# Editing a minibinder against a TlpA family disulfide reductase

The binder covered a patch of a TlpA family protein disulfide reductase from Pseudomonadota where the end of one helix and the loop after it lie beside the C-terminal helix. Proline, methionine and isoleucine give the patch a nonpolar center, while lysines and arginines line its rim. All structures and binding outcomes here were predicted by computer, with outcomes judged from a model's rating of the interface, and none was measured.

Target sequence: MNWTTKPLRALLVTALLSLPAMAVAPQGPAPGFRLETLDGKSVALEDLKGQVVMINFWASWCGPCRQEMPLLDKLYAKYKPMGFTLLGVNVEPDPKLATGFLEKTPVTFPILLDKDSSVSKLYQVAGMPSTVIVDRKGNLRWVHKGYKPGDENAYLDQIRALIREQ

Starting binder, 70 residues: MTEEEVEYIERMIRAVVAALRAAGKENEASYEYGFNALVDFLQEDLPGLSAEEIFRRYAEGIREDKRRRQ

Predicted structure:
Amino acid sequence: MNWTTKPLRALLVTALLSLPAMAVAPQGPAPGFRLETLDGKSVALEDLKGQVVMINFWASWCGPCRQEMPLLDKLYAKYKPMGFTLLGVNVEPDPKLATGFLEKTPVTFPILLDKDSSVSKLYQVAGMPSTVIVDRKGNLRWVHKGYKPGDENAYLDQIRALIREQ
Amino acid sequence: MTEEEVEYIERMIRAVVAALRAAGKENEASYEYGFNALVDFLQEDLPGLSAEEIFRRYAEGIREDKRRRQ
């Protein structure tokens, strides 16, 4: 059931305990940034307005990051034509670490280099991986910390909902 | 179809065409890829909508997008 249906049919205590928002949903403009890509280009979040943007913060030492990468690449390929982009932000100071990781786990979405960790700090990344979704207007709409198998279904639900928005 | 459904379909078509343009992928293969994604997406929301109807509107959306840039 989505958030907007039958909110008042449950007992107040049960409804409060069953709400998926264990915390208040993210609100307001996503923090802006510009980062270099692994292939020598530059990406600014501000230039992606009009698209739904998933930002995935990852590191080469992160097992769950490696586990989710192929699934993220499938989401990217599927939804890219619908006005969706995915930015894989590596949080490590040495780009060779990202290159080494990607030799074994290649992806097609852009890889951005947060070499001084300034963007991951700005987004208050506290676990690895961390995933955020920004809507077409540039507003932060969703935050997910960590990864376990099956979490990608929640990613898919958020992507579809935000693609439907103007 | 309702006016609301037509507006929704046309909005999604414009989003697909704009995304392909932004990616520099305005070629036949990429338009076909965009079409297949659009059909899958729209038919989940509107199960009675035919791929043929989507195609006719999609083709017009591509022409409109190119006209706007002249």

Two binder helices met this surface. From helix 1, Arg11, Met12 and Val16 reached the target's C-terminal end and its Met82. From helix 2, Tyr33 and Ala37 lay against target Pro81, Phe41 sat between the target's loop and helix, and Glu44 and Asp45 faced target arginines. Each candidate was made from the best design so far, the incumbent, and compared with it. All edits were to the binder.

Candidate 1. Ala37Ser scored about level with the incumbent. Serine rested on target Pro81 from helix 2 just as alanine had, although binder Met12 lost its contact with target Arg164. The site apparently accepted a small hydroxyl group without profiting from it, and the edit was not kept.

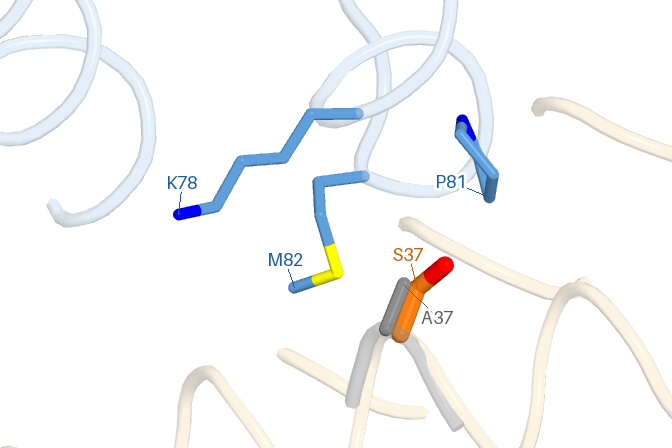
Ala37Ser near target Lys78, Pro81 and Met82, with the old side chain in gray, the new one in orange and target residues in blue. The close-ups each come from a single predicted structure, whose polar contacts are dashed; the description keeps to bonds found in a majority of the models.

Candidate 2. Tyr33Trp with Phe41Arg gave a large predicted loss. Binder Tyr33 had hydrogen-bonded to the backbone of target Ala77, and binder Phe41 had nestled among target Tyr79, Met82, Arg160, Ile163 and Arg164. The variant could not be placed reliably. A positive charge in a nonpolar site flanked by arginines is a plausible cause, but the two edits were not separated.

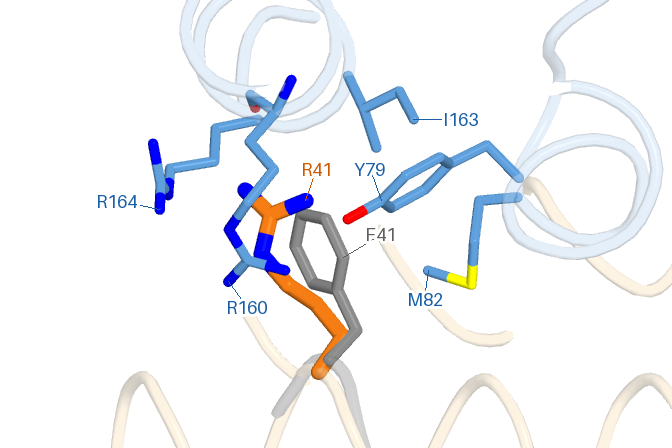
Phe41Arg laid onto the incumbent's pose, among target Tyr79, Met82, Arg160, Ile163 and Arg164.

Candidate 3. Arg11Glu scored far below the incumbent. The helix 1 arginine had hydrogen-bonded to the backbone of target Arg164 and leaned on target Gln166. With glutamate, no dependable binding arrangement emerged. Its shorter, acidic side chain cannot donate a hydrogen bond to a backbone carbonyl, which may account for the loss.

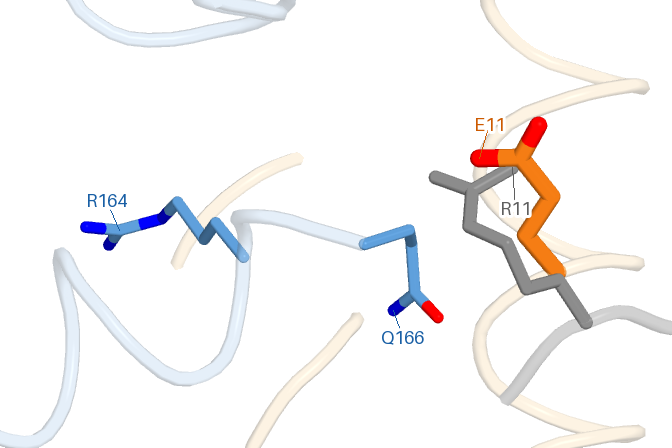
Arg11Glu beside target Arg164 and Gln166.

Candidate 4. Met12Trp was computed to be strongly unfavorable. Methionine had fitted against target Ile163 and Arg164, and its replacement left the binder's position uncertain. Both side chains are hydrophobic, so shape probably mattered: a flexible chain can follow a surface that a broad, rigid ring cannot.

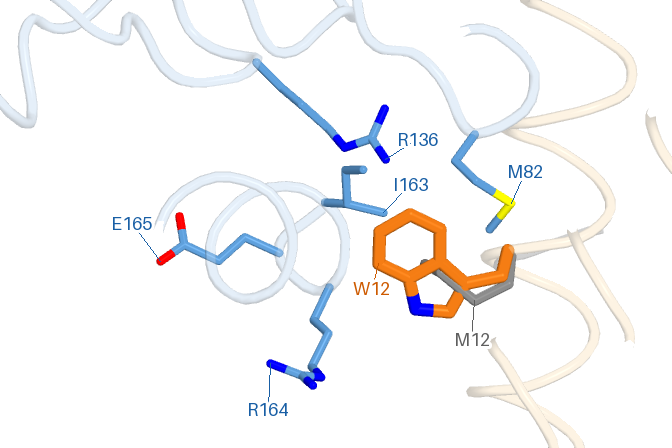
Met12Trp superimposed on the incumbent's pose, near target Met82, Arg136, Ile163 and Arg164.

Candidate 5. Pairing Ala37Val with Leu38Ala brought a steep predicted loss. On helix 2, Ala37 had sat against target Pro81, while Leu38 only grazed target Met82. The model found no convincing placement for the variant. Branched valine may have crowded the proline, or losing leucine may have loosened the binder's own packing.

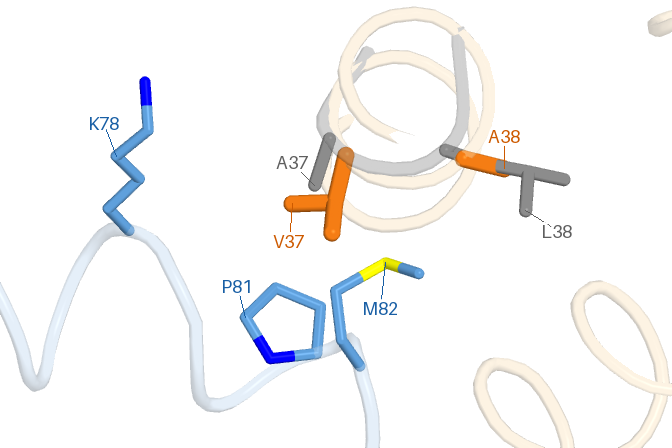
Ala37Val and Leu38Ala laid onto the incumbent's pose, by target Lys78, Pro81 and Met82.

Candidate 6. With Tyr8Asp and Val16Trp, the design scored far below the incumbent. On helix 1, Tyr8 had brushed target Arg164 and Val16 had rested on target Met82. The new contacts could not be trusted. Tryptophan could have been too bulky beside the target loop, though exchanging an aromatic ring for an acid could also have contributed.

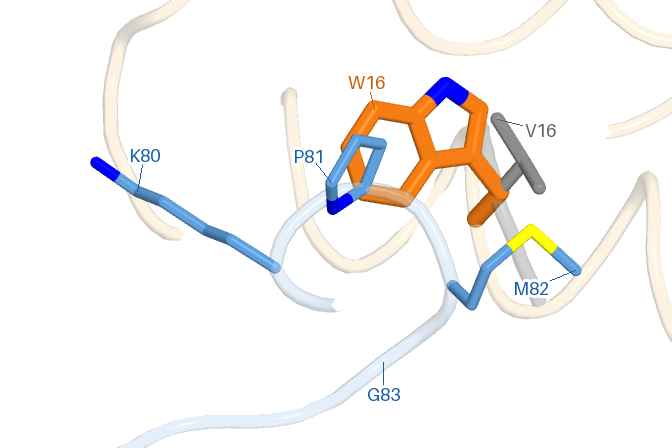
Val16Trp overlaid on the incumbent's pose, against target Lys80, Pro81, Met82 and Gly83.

Candidate 7. Ala15Glu left the prediction essentially unchanged. The helix 1 alanine had scarcely reached target Met82 and Arg136. Glutamate lay against that arginine and formed a salt bridge with it, and binder Leu38 settled onto target Met82. Exposed salt bridges often barely repay the cost of displacing water, which may be why these contacts earned nothing. The starting design remained the incumbent.

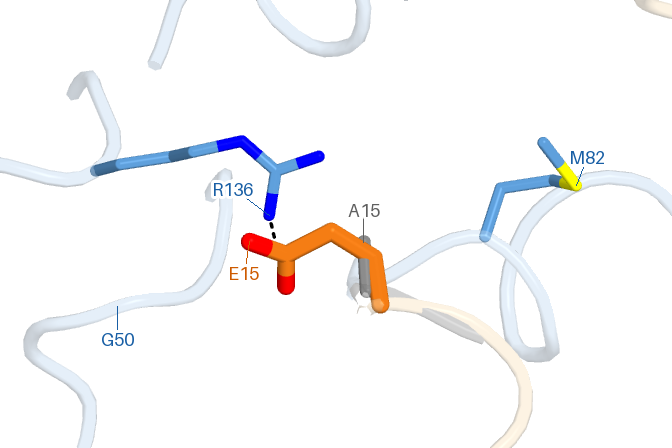
Ala15Glu with target Gly50, Met82 and Arg136.

Candidate 8. Met12Gln plus Ala37Ser was computed to be highly unfavorable. The original residues had touched target Ile163 and Arg164, and target Pro81, respectively, but the variant had no well-defined pose. Because Ala37Ser alone had been neutral, suspicion fell on glutamine, which resembles methionine in length but would bring a polar amide to a nonpolar contact.

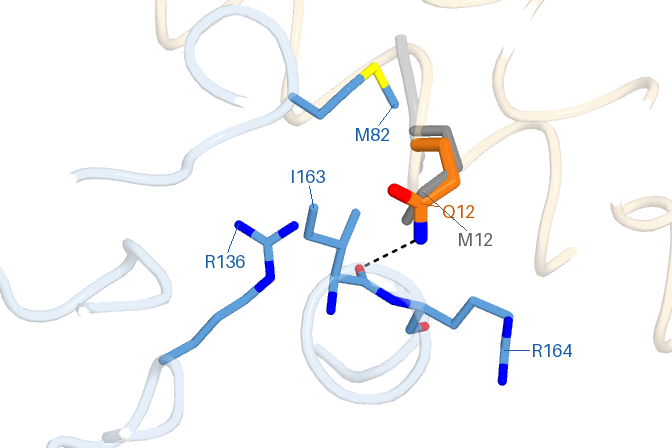
Met12Gln near target Met82, Arg136, Ile163 and Arg164.

Candidate 9. Arg11Gln with Tyr33Trp produced a predicted loss. Both original side chains had hydrogen-bonded to the target backbone, at Arg164 and Ala77 respectively. Their replacements can also donate hydrogen bonds, but perhaps lacked the reach or geometry. The resulting complex was too uncertain to check this, and neither edit was tested alone.

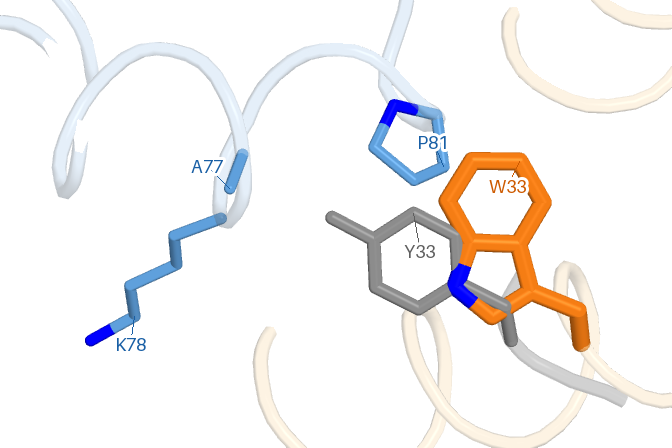
Tyr33Trp beside target Ala77, Lys78 and Pro81.

Candidate 10. Met12Gln and Val16Ala together scored below the incumbent. The old side chains had given helix 1 its packing against target Ile163, Arg164 and Met82, and the variant could not be positioned with confidence. The result fitted the idea that glutamine suits binder position 12 poorly, but did not reveal what Val16Ala did by itself.

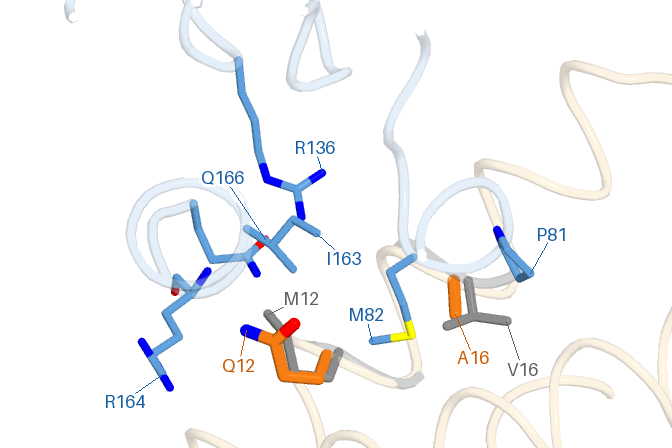
Met12Gln and Val16Ala facing target Pro81, Met82, Ile163 and Arg164.

Candidate 11. Combining Lys25Met with Phe41Arg led to a large predicted loss. Lys25, in a binder loop, had been close to target Lys80, so methionine should have eased any repulsion there. Yet no reliable pose was found. As in candidate 2, replacing the central aromatic ring with a cation seemed the likelier cause, though it was not isolated.

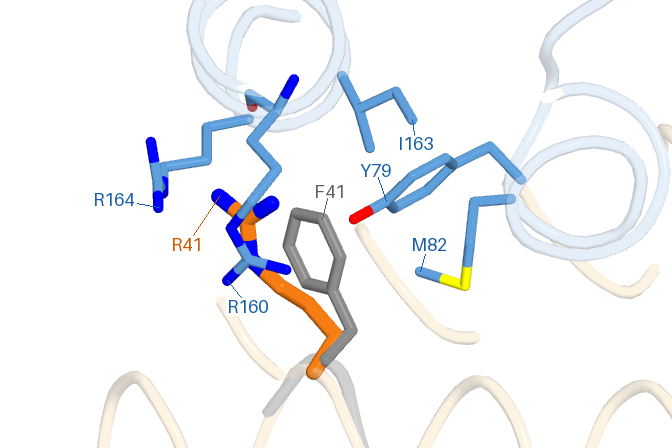
Phe41Arg placed on the incumbent's pose, with target Tyr79, Met82, Arg160, Ile163 and Arg164.

Candidate 12. Phe55Arg gave a predicted gain, and this design became the incumbent. Neither residue at this helix 3 position had lasting contact with the target, although binder Leu38 now pressed on target Met82. A small adjustment among the binder's helices is possible, but the contacts offered no direct explanation.

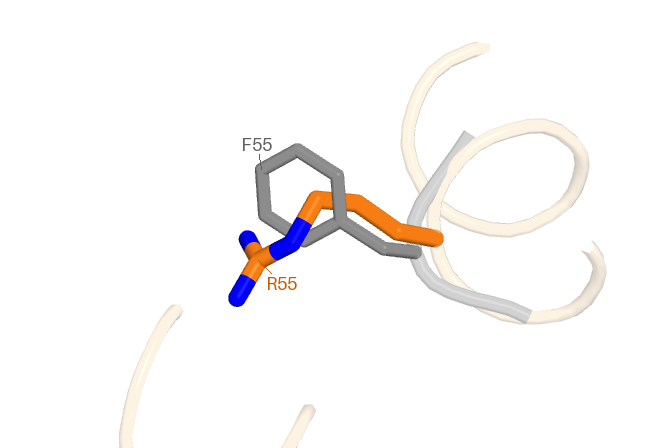
Phe55Arg, with no target residue near enough to draw.

Candidate 13. Ile13Ala with Ala51Arg scored above the incumbent, and both were carried forward. These positions, on helices 1 and 3, did not steadily engage the target before or after. Binder Leu38 actually lost its packing on target Met82, so the contacts did not explain the gain, and neither edit could be credited separately.

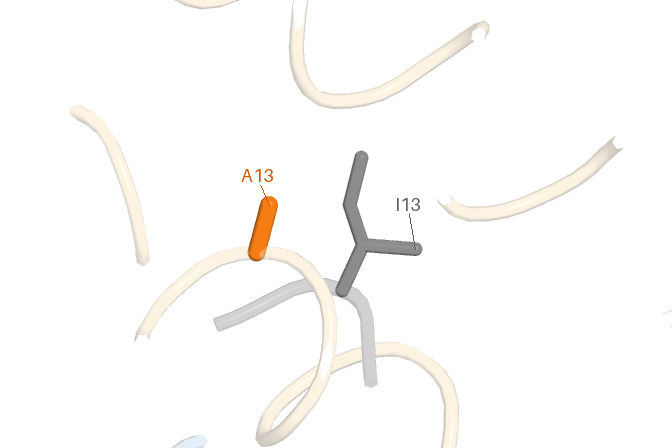
Ile13Ala, with no target residue within drawing distance.

Candidate 14. Glu5Phe was computed to be strongly unfavorable. Neither side chain, near the start of helix 1, held a consistent contact with the target, so the interface gave no clear reason. Replacing a charged residue with a hydrophobic ring may have affected the binder itself.

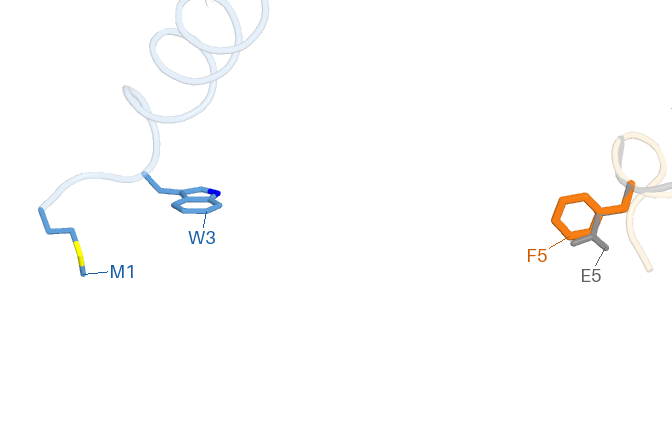
Glu5Phe with target Met1 and Trp3.

Candidate 15. Asp45Ile scored far below the incumbent. From helix 2, aspartate had formed salt bridges with target Arg160 and Arg164. Isoleucine cannot pair with either charge, and the binder's placement became doubtful. Unlike the bridge added in candidate 7, this pairing appeared to matter, perhaps because it held the arginines that also flanked binder Phe41.

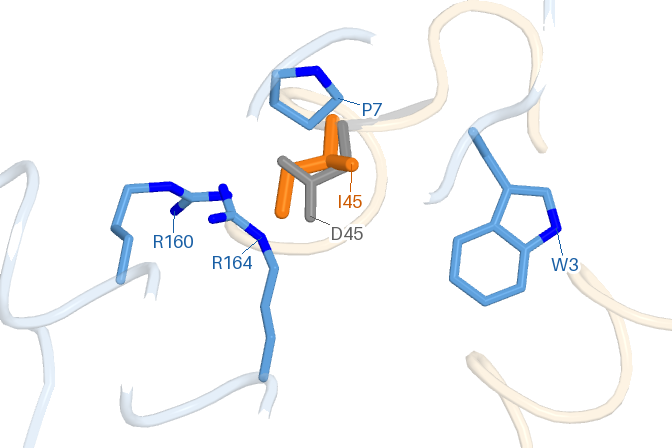
Asp45Ile laid onto the incumbent's pose, near target Trp3, Pro7, Arg160 and Arg164.

Candidate 16. Val16Ala was computed to be favorable and joined the incumbent. Alanine still touched target Met82, binder Met12 and Leu38 now reached that methionine too, and binder Ala19 met target Pro81. The smaller side chain probably let its neighbors approach the loop. The same edit had been part of a loss in candidate 10, on an earlier background, which shows how little a paired result says about either member.

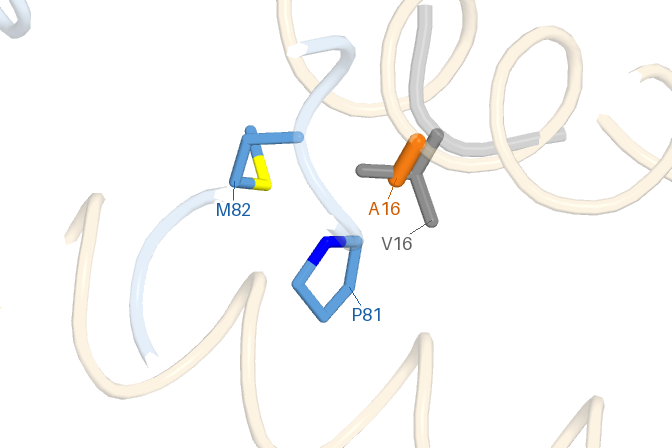
Val16Ala beside target Pro81 and Met82.

Candidate 17. Ala19Val with Ala22Arg yielded a predicted gain, and both helix 1 edits were kept. Valine retained the contact with target Pro81, while arginine skimmed target Gly50 and Gln51, where alanine had made no steady contact. The binder shifted, and its Tyr33 lost the hydrogen bond to target Ala77. Fuller packing on the proline may have helped, but the contributions were not separable.

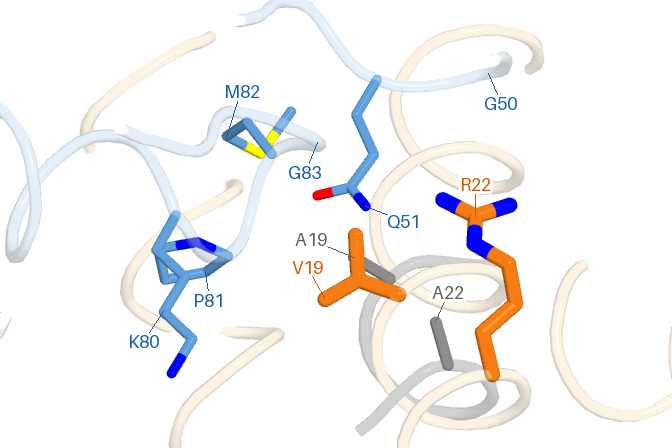
Ala19Val and Ala22Arg near target Gly50, Gln51, Pro81 and Met82, with the old binder laid onto the new pose.

Candidate 18. Arg11Phe and Val19Leu together caused a large predicted loss, leaving no trustworthy pose. Phenylalanine could not reproduce arginine's hydrogen bond to the backbone of target Arg164, and leucine may have been too long for valine's place on target Pro81. Either could have been responsible, although every candidate that replaced binder Arg11 had lost ground.

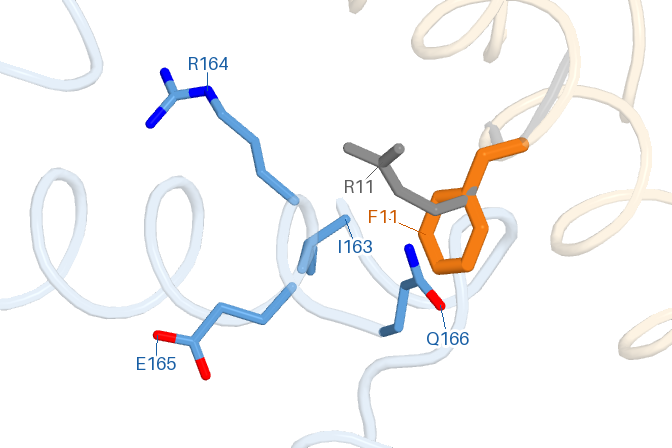
Arg11Phe overlaid on the incumbent's pose, by target Ile163, Arg164, Glu165 and Gln166.

Candidate 19. Asp45Trp scored far below the incumbent. It removed the acid that paired with target Arg160 and Arg164, and the complex was again poorly defined. Since differently shaped hydrophobic residues had both fared badly here, the missing negative charge was the simplest explanation.

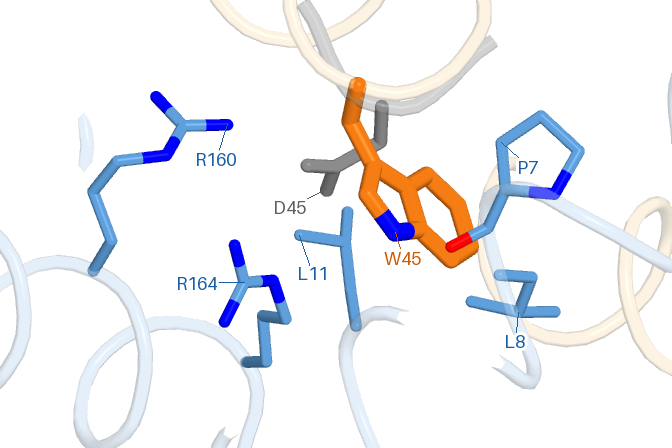
Asp45Trp superimposed on the incumbent's pose, near target Pro7, Leu8, Leu11, Arg160 and Arg164.

The best design overall was candidate 17, which carried Ile13Ala, Val16Ala, Ala19Val, Ala22Arg, Ala51Arg and Phe55Arg. It scored far above the start, and its interface was predicted with confidence.

Final binder: MTEEEVEYIERMARAAVAVLRRAGKENEASYEYGFNALVDFLQEDLPGLSREEIRRRYAEGIREDKRRRQ

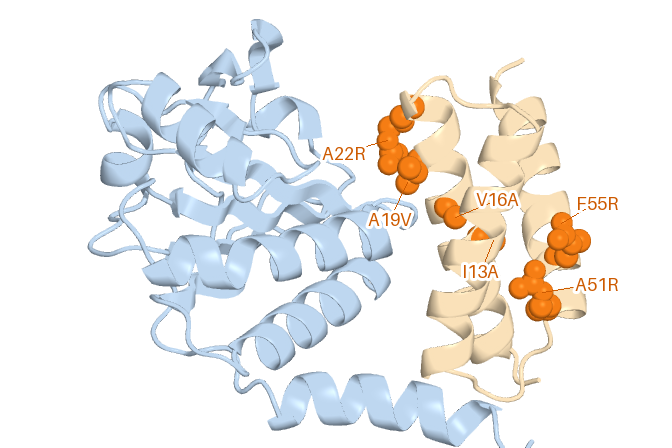
The final complex, with the target in pale blue, the binder in pale orange and side chains that differ from the start as orange spheres.

The predictions favored a binder that covered the target's nonpolar center with closely fitted hydrophobic side chains. Binder Phe41 lay among target Tyr79, Met82, Ile163 and the flanking arginines, with a backbone hydrogen bond to target Arg160. A flexible methionine at binder position 12 spanned target Met82, Ile163 and Arg164, and binder Leu38 added to the cover of Met82. Binder Val19, Tyr33 and a small residue at 37 surrounded target Pro81, while alanine at 16 seemed to leave room for a close approach.

At the rim, the favored design offered polar partners. Binder Asp45 paired with target Arg160 and Arg164, and binder Glu44, which was never edited, paired with target Lys78 and Arg160. Binder Arg11 hydrogen-bonded to the backbone of target Arg164, a residue on which binder Tyr8 also rested.

The predictions argued against hydrophobic replacements for binder Asp45, an acid at 11, and a bulky or polar residue at 12. Paired edits suggested, less firmly, avoiding arginine at 41 and extra bulk at 16 or 37. Positions without steady target contacts also counted, with arginine favored at 55 and phenylalanine disfavored at 5, for reasons the interface did not reveal.